# A nanobody against ribosomal protein bS20

The target is bS20 from Chlamydiota, a protein of the small ribosomal subunit. Its site is mostly helical and mixes hydrophobic side chains with charged ones, chiefly lysine and arginine.

Target sequence: MAEDTAPKAAKKKAVVKVKKPSALKRNLQSEKKRLRNRSYRASVLTSIRAFESSLNQKEAPEAIKTKLNTIYSLMDKGVKKGVYKPQKAARTKARLTARTSK

Starting nanobody: QVKLEESGGGLVQAGGSLRLSCAASERTYDFDVAAWFRQAPGAEREFVAVINWNIGTTYYADSVKGRFTISRDNAKVTVYLQMNNLKREDTAVYFCAVDDSLVPSRREKDYQYWGQGTQVTVSS

Folding the sequences together gives this model.
């Protein structure tokens, strides 16, 4: 496989310095993204639980609104990161907002 | 289109137990929220229980708390309603429903897809 590392064909592209099998590299990158998305989802759910707790404790409207705004931002960023589909984020925001009108 | 199929209904004596199941033909595991509603003859459909598939968060109608348990299987294919200590007032058609959000809802109008229902009859 020394011939596969020849610089001639690789010079057309940015060749990686370390010759790891492409499947292994992709597996490591996929696992890293999966773990990051799981952590992101967990943080979102924690924020939703805190919001629901604030409603049940009848906290000041300003405090509840601040928690709601945080969740809106997390949902929007989650869509941009590919963590949530746009429709799921929209439905989630609508449900949380409906809770504050009552 | 998603079709939900309830099963496990029937005739049971007061104090008895039943377990209802709800399975989708194709896409229930894509939804994060599943719920049970019920409708007695001549009444409006009312909320019974709801679960978020991902975190297991549950809510129950006050009339069933401590007696009913909503759960799901590990493959997110089937939602269950375990009904214990059944009472005559639990007699109704039971419907399952699903929604694609992160937040459980008690409101009928928030659910996208519904089953056809399964009859539960509690005799004295």
């Amino acid at each position: 496989m020394a011939e596969d590392t020849a610089p001639k064909a690789a010079k057309k592209k940015a060749v990686v310095k370390v010759k790891k099998p492409s499947a292994l590299k992709r597996n490591l990158q996929s696992e890293k993204k999966r773990l990051r998305n799981r952590s992101y989802r967990a943080s979102v759910l924690t924020s939703i639980r805190a919001f629901e707790s604030s409603l049940n404790q009848k906290e000041a409207p300003e405090a509840i609104k601040t928690k709601l705004n945080t969740i809106y931002s997390l949902m929007d960023k989650g869509v941009k990161k590919g963590v949530y589909k746009p429709q799921k984020a929209a439905r989630t925001k609508a449900r949380l907002t409906a809770r504050t009108s009552k | 289109q998603v079709k939900l199929e309830e099963s496990g209904g029937g005739l049971v004596q007061a104090g008895g137990s039943l377990r209802l199941s709800c399975a989708a033909s194709e896409r229930t595991y894509d939804f994060d929220v599943a719920a049970w509603f019920r409708q007695a003859p001549g009444a409006e459909r009312e909320f019974v229980a709801v679960i978020n598939w991902n975190i297991g968060t549950t809510y129950y109608a006050d009339s069933v708390k401590g007696r009913f348990t909503i759960s799901r299987d590990n493959a997110k294919v089937t939602v269950y309603l375990q009904m214990n200590n059944l009472k005559r007032e639990d007699t109704a058609v039971y419907f399952c429903a699903v929604d694609d959000s992160l937040v459980p809802s008690r409101r009928e109008k928030d659910y996208q897809y519904w089953g056809q229902g399964t009859q539960v009859t509690v005799s004295s």

Every structure and outcome here is a computed prediction, untested by experiment. Residues are numbered sequentially along each chain, without an antibody numbering scheme. Each step makes one change to the binder's parent sequence, meaning the best design so far.

## CDR3 against the target's helices

Problem 1. Is the S101L variant worth synthesizing for tighter binding?

Solution. No, it is predicted to bind worse. S101 rests against target R91, whereas leucine leans on target R95 and the pose shifts. Binder L102 loses its backbone hydrogen bond to target T92, and binder D100 trades target K88 for R91. The larger side chain probably displaces the loop.

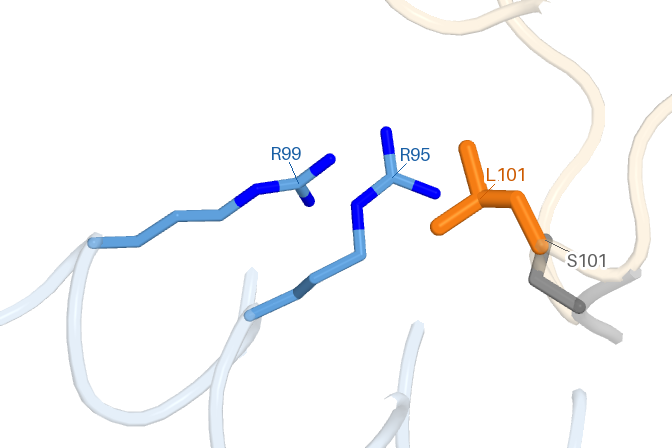
S101L near target R95 and R99, with the old binder laid onto the new pose, the old side chain gray, the new one orange and target residues blue. Dashes in these pictures mark polar contacts in a single prediction; the description keeps to bonds found in a majority of the models.

Problem 2. Does V103N give better affinity than the parent sequence?

Solution. No, predicted affinity is far poorer. V103 lies against target R95 and L96, but with asparagine no reliable placement emerges. A polar amide is presumably a poor partner for leucine and the hydrocarbon stem of arginine.

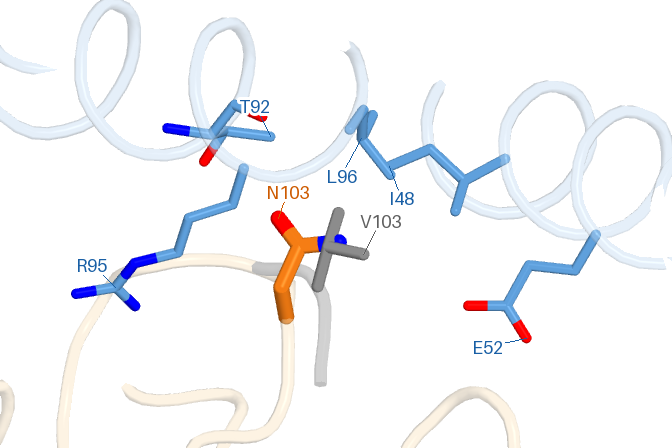
V103N with target I48, E52, T92, R95 and L96.

Problem 3. What outcome for binding would you anticipate from L102R?

Solution. A large predicted decline. L102 nestles among target I48, M75, Y84, K88 and T92, and the arginine variant has no trustworthy pose. Burying a positive charge in this largely hydrophobic pocket, beside a lysine, is likely costly.

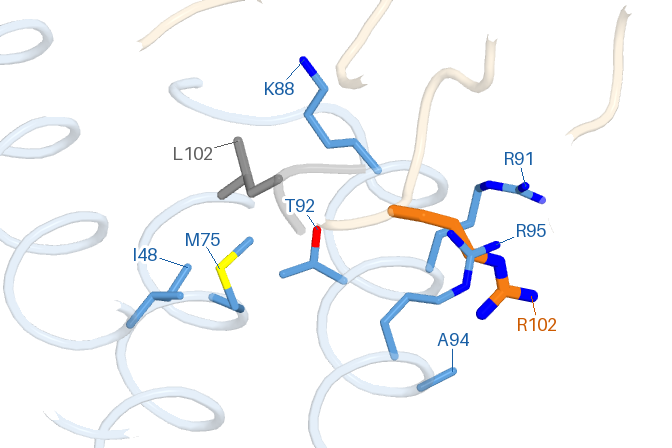
L102R laid onto the earlier design's pose, with target I48, M75, K88, R91, T92, A94 and R95.

Problem 4. Is the S101Y variant a stronger binder than the parent sequence?

Solution. No, it is predicted to be much weaker. Serine fits against target R91, while tyrosine leaves the binder's placement uncertain. Together with S101L, this suggests little room at position 101.

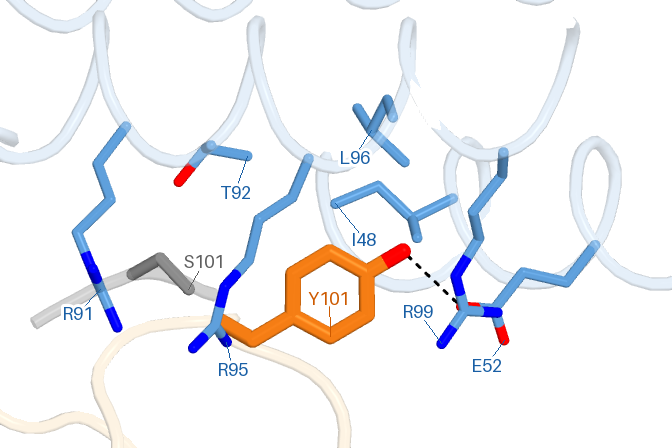
S101Y with target I48, E52, R91, T92, R95, L96 and R99.

## The loops around the rim

Problem 5. Is D32Y predicted to improve on the parent sequence?

Solution. No, it is a setback. In CDR1, D32 forms a salt bridge with target K88, which tyrosine replaces with packing against target L45 and K88. Binder I55 gains contact with target R49, but binder D100 also loses its bridge to K88. The lost charge pairing seems to outweigh the added packing.

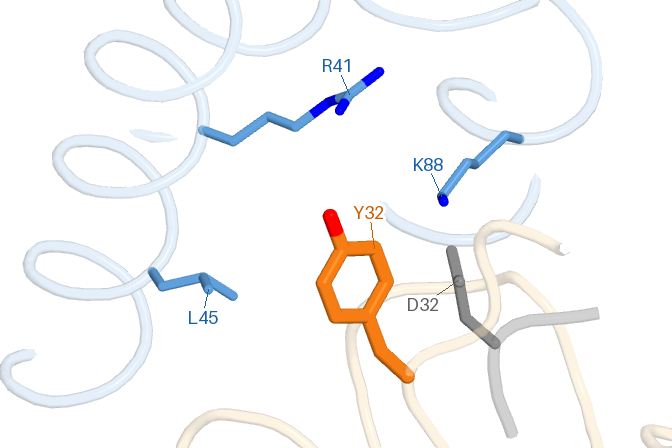
D32Y with target R41, L45 and K88.

Problem 6. Is R106Y likely to make the binder stickier toward the target?

Solution. Yes, it is predicted to be stickier, and R106Y joins the parent sequence. Neither side chain at this CDR3 position touches the target consistently, although binder I55 now meets target R49. Removing a positive charge may help near a basic target, but the contacts do not establish the cause.

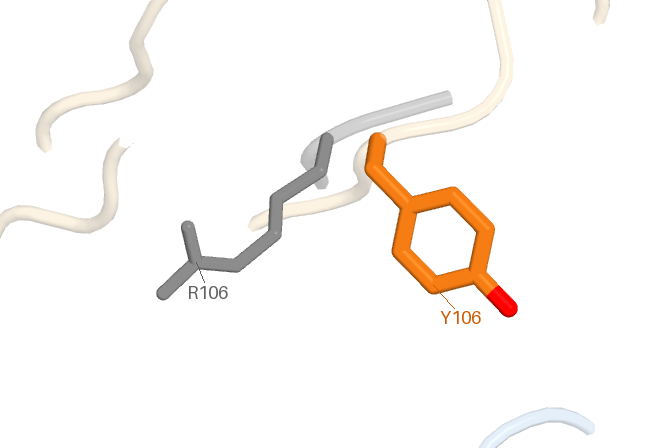
R106Y, with no target residue close enough to be drawn.

Problem 7. Is R107S worth making if the goal is tighter binding?

Solution. No, the prediction is weaker binding. R107 only grazes target A98, and serine makes no lasting contact, while binder S101 gains a hydrogen bond to target R95. These contacts leave the decline unexplained. Evidently, removing a positive charge does not always help.

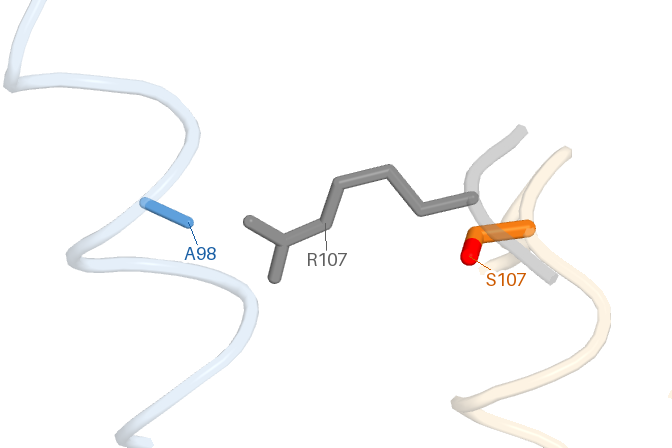
R107S with target A98.

Problem 8. Does N54G raise affinity above that of the parent sequence?

Solution. No, computed affinity is poorer. In CDR2, N54 sits against target L45, which glycine hardly reaches. Binder L102 picks up L45 and binder S101 hydrogen-bonds to target R95, yet these apparently fail to compensate for the missing side chain.

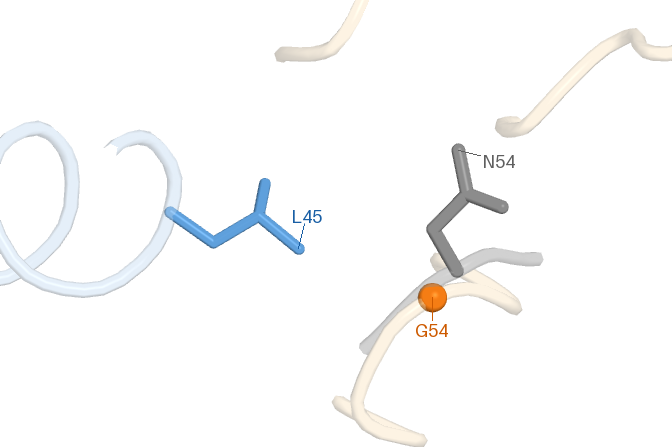
N54G with target L45, the old binder laid onto the new pose.

## The central pocket and its surroundings

Problem 9. What would you expect D99E to do to binding?

Solution. A decline is predicted. In CDR3, D99 bridges both target R91 and R95, while glutamate keeps only R95. New hydrogen bonds form to these arginines, but binder S101 and D110 lose their contacts with R91, and binder L102 its hydrogen bond to target T92. The extra methylene seems to rearrange the network despite preserving the charge.

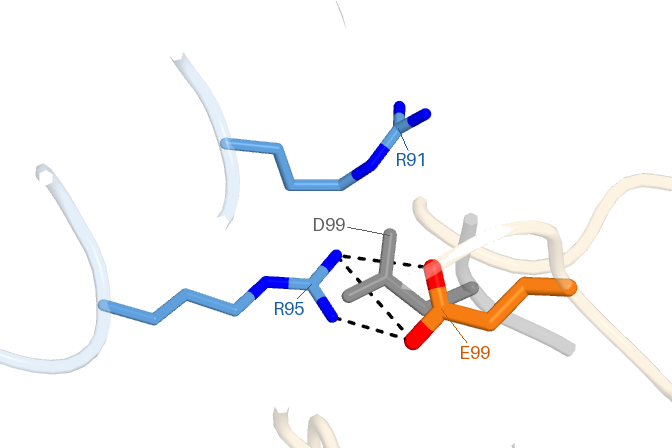
D99E with target R91 and R95.

Problem 10. Does the L102V variant bind more strongly than the parent sequence?

Solution. No, far more weakly in the prediction. Valine retains target Y84, K88 and T92 and picks up L45, but no longer reaches I48 or M75. The pose shifts, and binder I55 leaves target R49. Hydrophobicity alone appears insufficient, since the pocket seems to need leucine's reach.

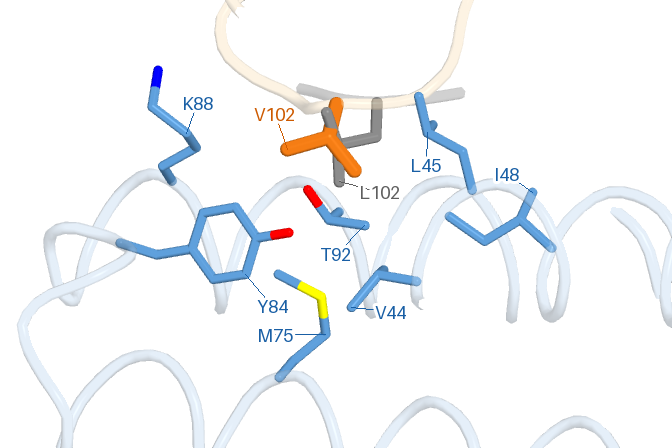
L102V with target V44, L45, I48, M75, Y84, K88 and T92.

Problem 11. Is D30S predicted to be an improvement on the parent sequence?

Solution. Yes, an improvement, and D30S is carried forward. At this CDR1 position, aspartate and serine both merely brush target K88, while binder D100 moves its salt bridge from K88 to target R91. That switch may contribute, but it also accompanies the decline with S101L, so the cause remains uncertain.

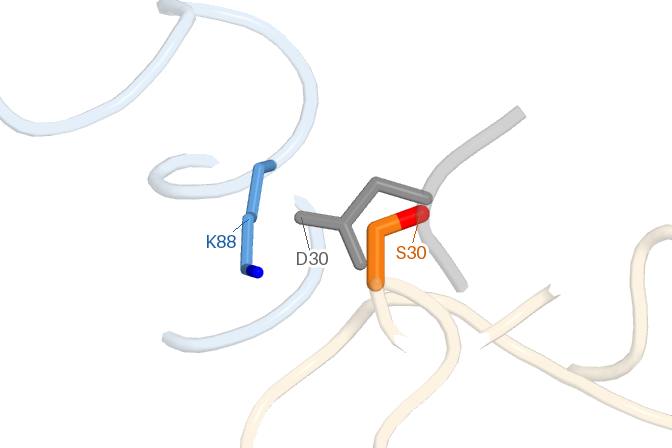
D30S with target K88.

Problem 12. Is N54I likely to make the binder stickier?

Solution. No, it is predicted to be much less sticky. Isoleucine contacts target L45 as asparagine does, but neighboring binder I55 loses target I48, and binder D100 returns from target R91 to K88. With glycine also faring worse, asparagine's particular shape may help position CDR2.

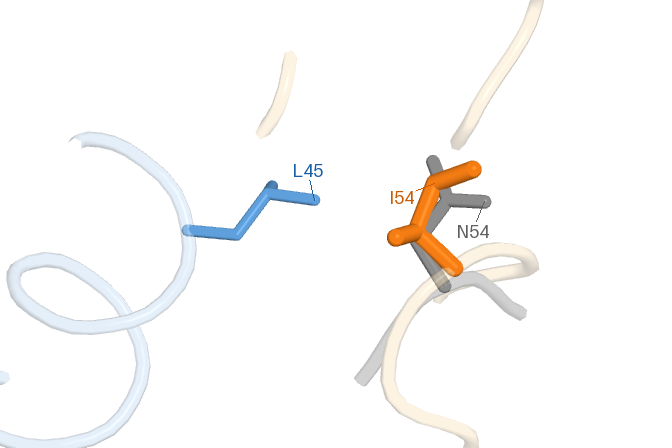
N54I with target L45.

Problem 13. Is V103I worth synthesizing for tighter binding?

Solution. Yes, tighter binding is predicted, and V103I enters the parent sequence. Valine by now touches target I48, R95 and L96, and isoleucine keeps the same partners. Its extra carbon plausibly fills the space better while preserving the nonpolar character that V103N takes away.

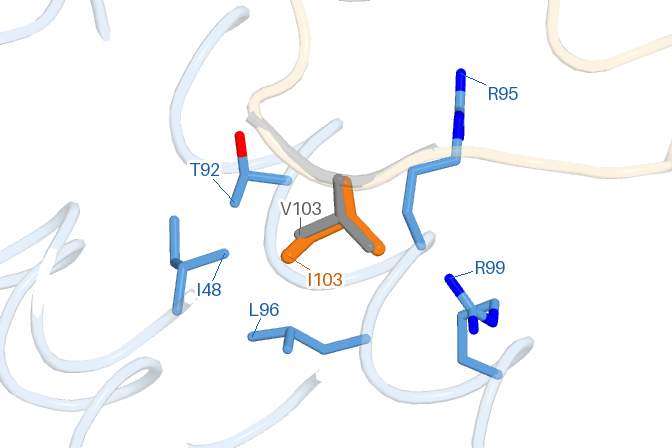
V103I with target I48, T92, R95, L96 and R99.

Problem 14. Does D100N give better affinity than the parent sequence?

Solution. No, predicted affinity is about equal, so D100 stays. Its salt bridge with target R91 gives way to glancing contacts with target Q87, K88 and R91, and binder S101 loses target T92. This bridge therefore seems to contribute little on balance.

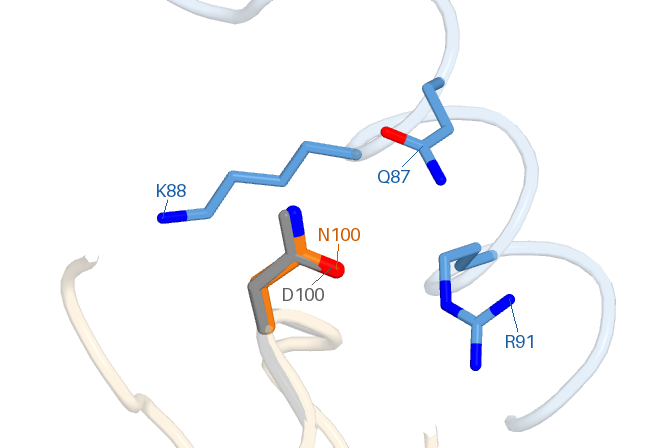
D100N with target Q87, K88 and R91.

Problem 15. What would you anticipate from D99E in the present parent sequence?

Solution. A large decline in predicted binding. This time glutamate keeps the bridges to both target R91 and R95. However, binder N52 and T57 lose contacts with target E52, and binder S101 with target T92. As in step 9, the longer side chain appears to disturb the fit elsewhere.

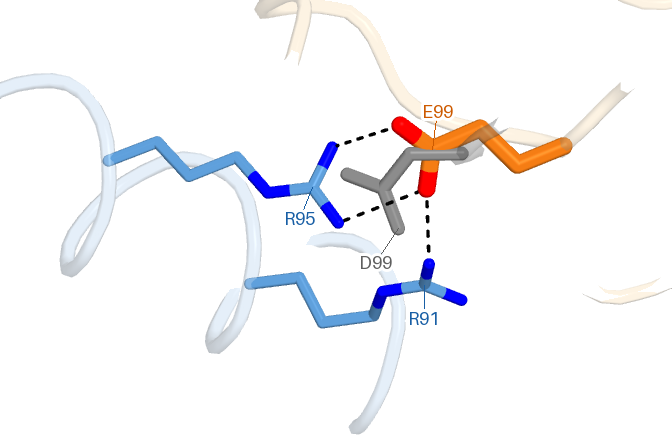
D99E with target R91 and R95.

## The flank near target E52 and R99

Problem 16. Is the Y59V variant a stronger binder than the parent sequence?

Solution. No, it is modelled as weaker. In CDR2, Y59 lies against target E52 and hydrogen-bonds to it, whereas valine only skims target R99. Binder T57 also loses its packing against E52. Valine lacks both the reach and the hydroxyl, which probably explains the loss.

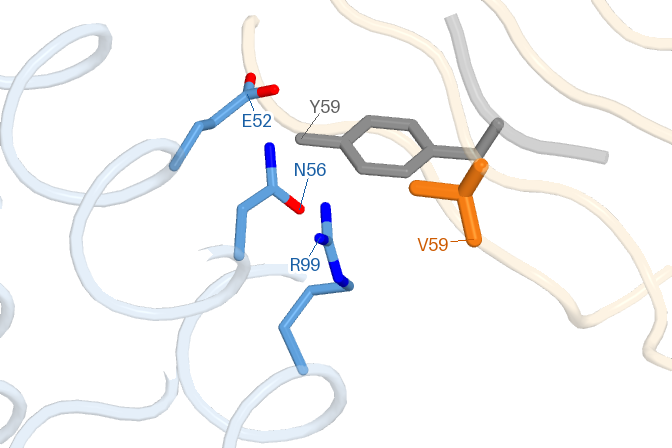
Y59V with target E52, N56 and R99.

Problem 17. Is I103T predicted to improve on the parent sequence?

Solution. No, it is a large setback. Threonine keeps target R95 and L96 and gains a hydrogen bond to target R99, but gives up I48. Binder T57, Y59 and P104 all lose packing against target E52. As V103N also suggests, polarity seems a poor exchange for hydrophobic bulk here.

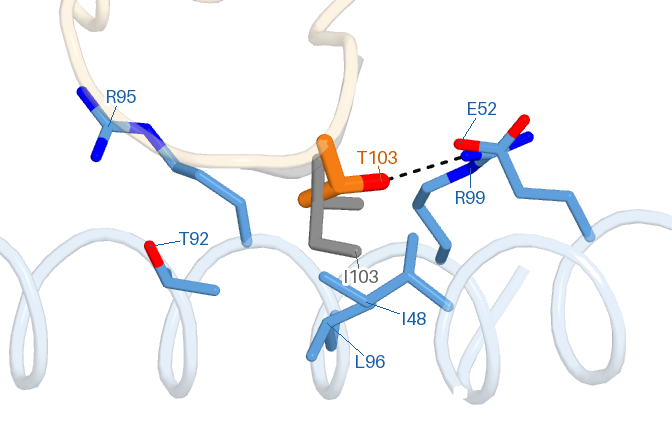
I103T with target I48, E52, T92, R95, L96 and R99.

Problem 18. Is S105K likely to make the binder stickier toward the target?

Solution. No, it is expected to be far less sticky. In CDR3, S105 lightly touches target R95, and the lysine variant cannot be placed with confidence. Repulsion from that arginine or crowding could be responsible, though an uncertain pose cannot settle which.

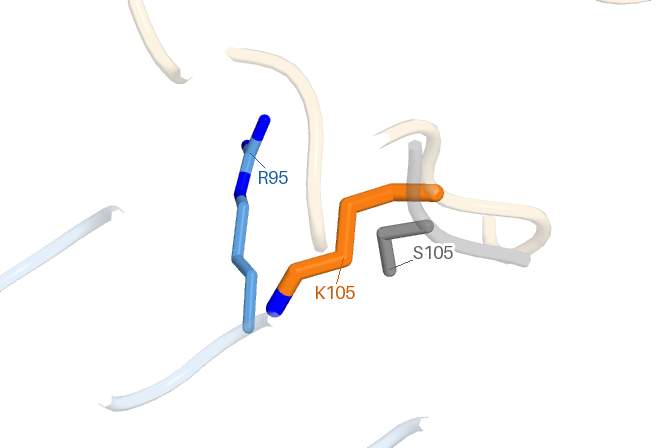
S105K with target R95.

## What the target wants

The best design overall carries D30S, V103I and R106Y. It has a confidently modelled interface and is predicted to bind far better than the starting nanobody.

Final sequence: QVKLEESGGGLVQAGGSLRLSCAASERTYSFDVAAWFRQAPGAEREFVAVINWNIGTTYYADSVKGRFTISRDNAKVTVYLQMNNLKREDTAVYFCAVDDSLIPSYREKDYQYWGQGTQVTVSS

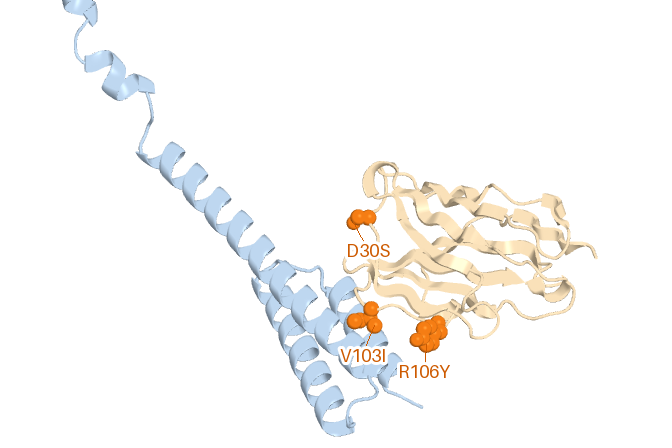
The whole final complex, with the target pale blue, the binder pale orange and side chains that differ from the start as orange spheres.

The predictions favor a hydrophobic center in CDR3: binder L102 reaching into the pocket of target I48, M75, Y84, K88 and T92, and binder I103 against target I48, R95 and L96. Around it they favor aspartates, with binder D32 paired to target K88 and binder D99 to target R91 and R95. Binder D110 also pairs with R95 but is never varied, while position 100 tolerates a neutral amide.

In CDR2, they favor N54 beside target L45 and Y59 hydrogen-bonded to target E52. Binder S30, Y106 and R107 are preferred for reasons the contacts leave unclear.

The changes to avoid, by these predictions, are bulk at binder position 101, charge or a shorter side chain at 102, polarity at 103, a longer acid at 99 and lysine at 105. Throughout, a new contact is no guarantee of better predicted binding, because it often comes at the expense of contacts elsewhere.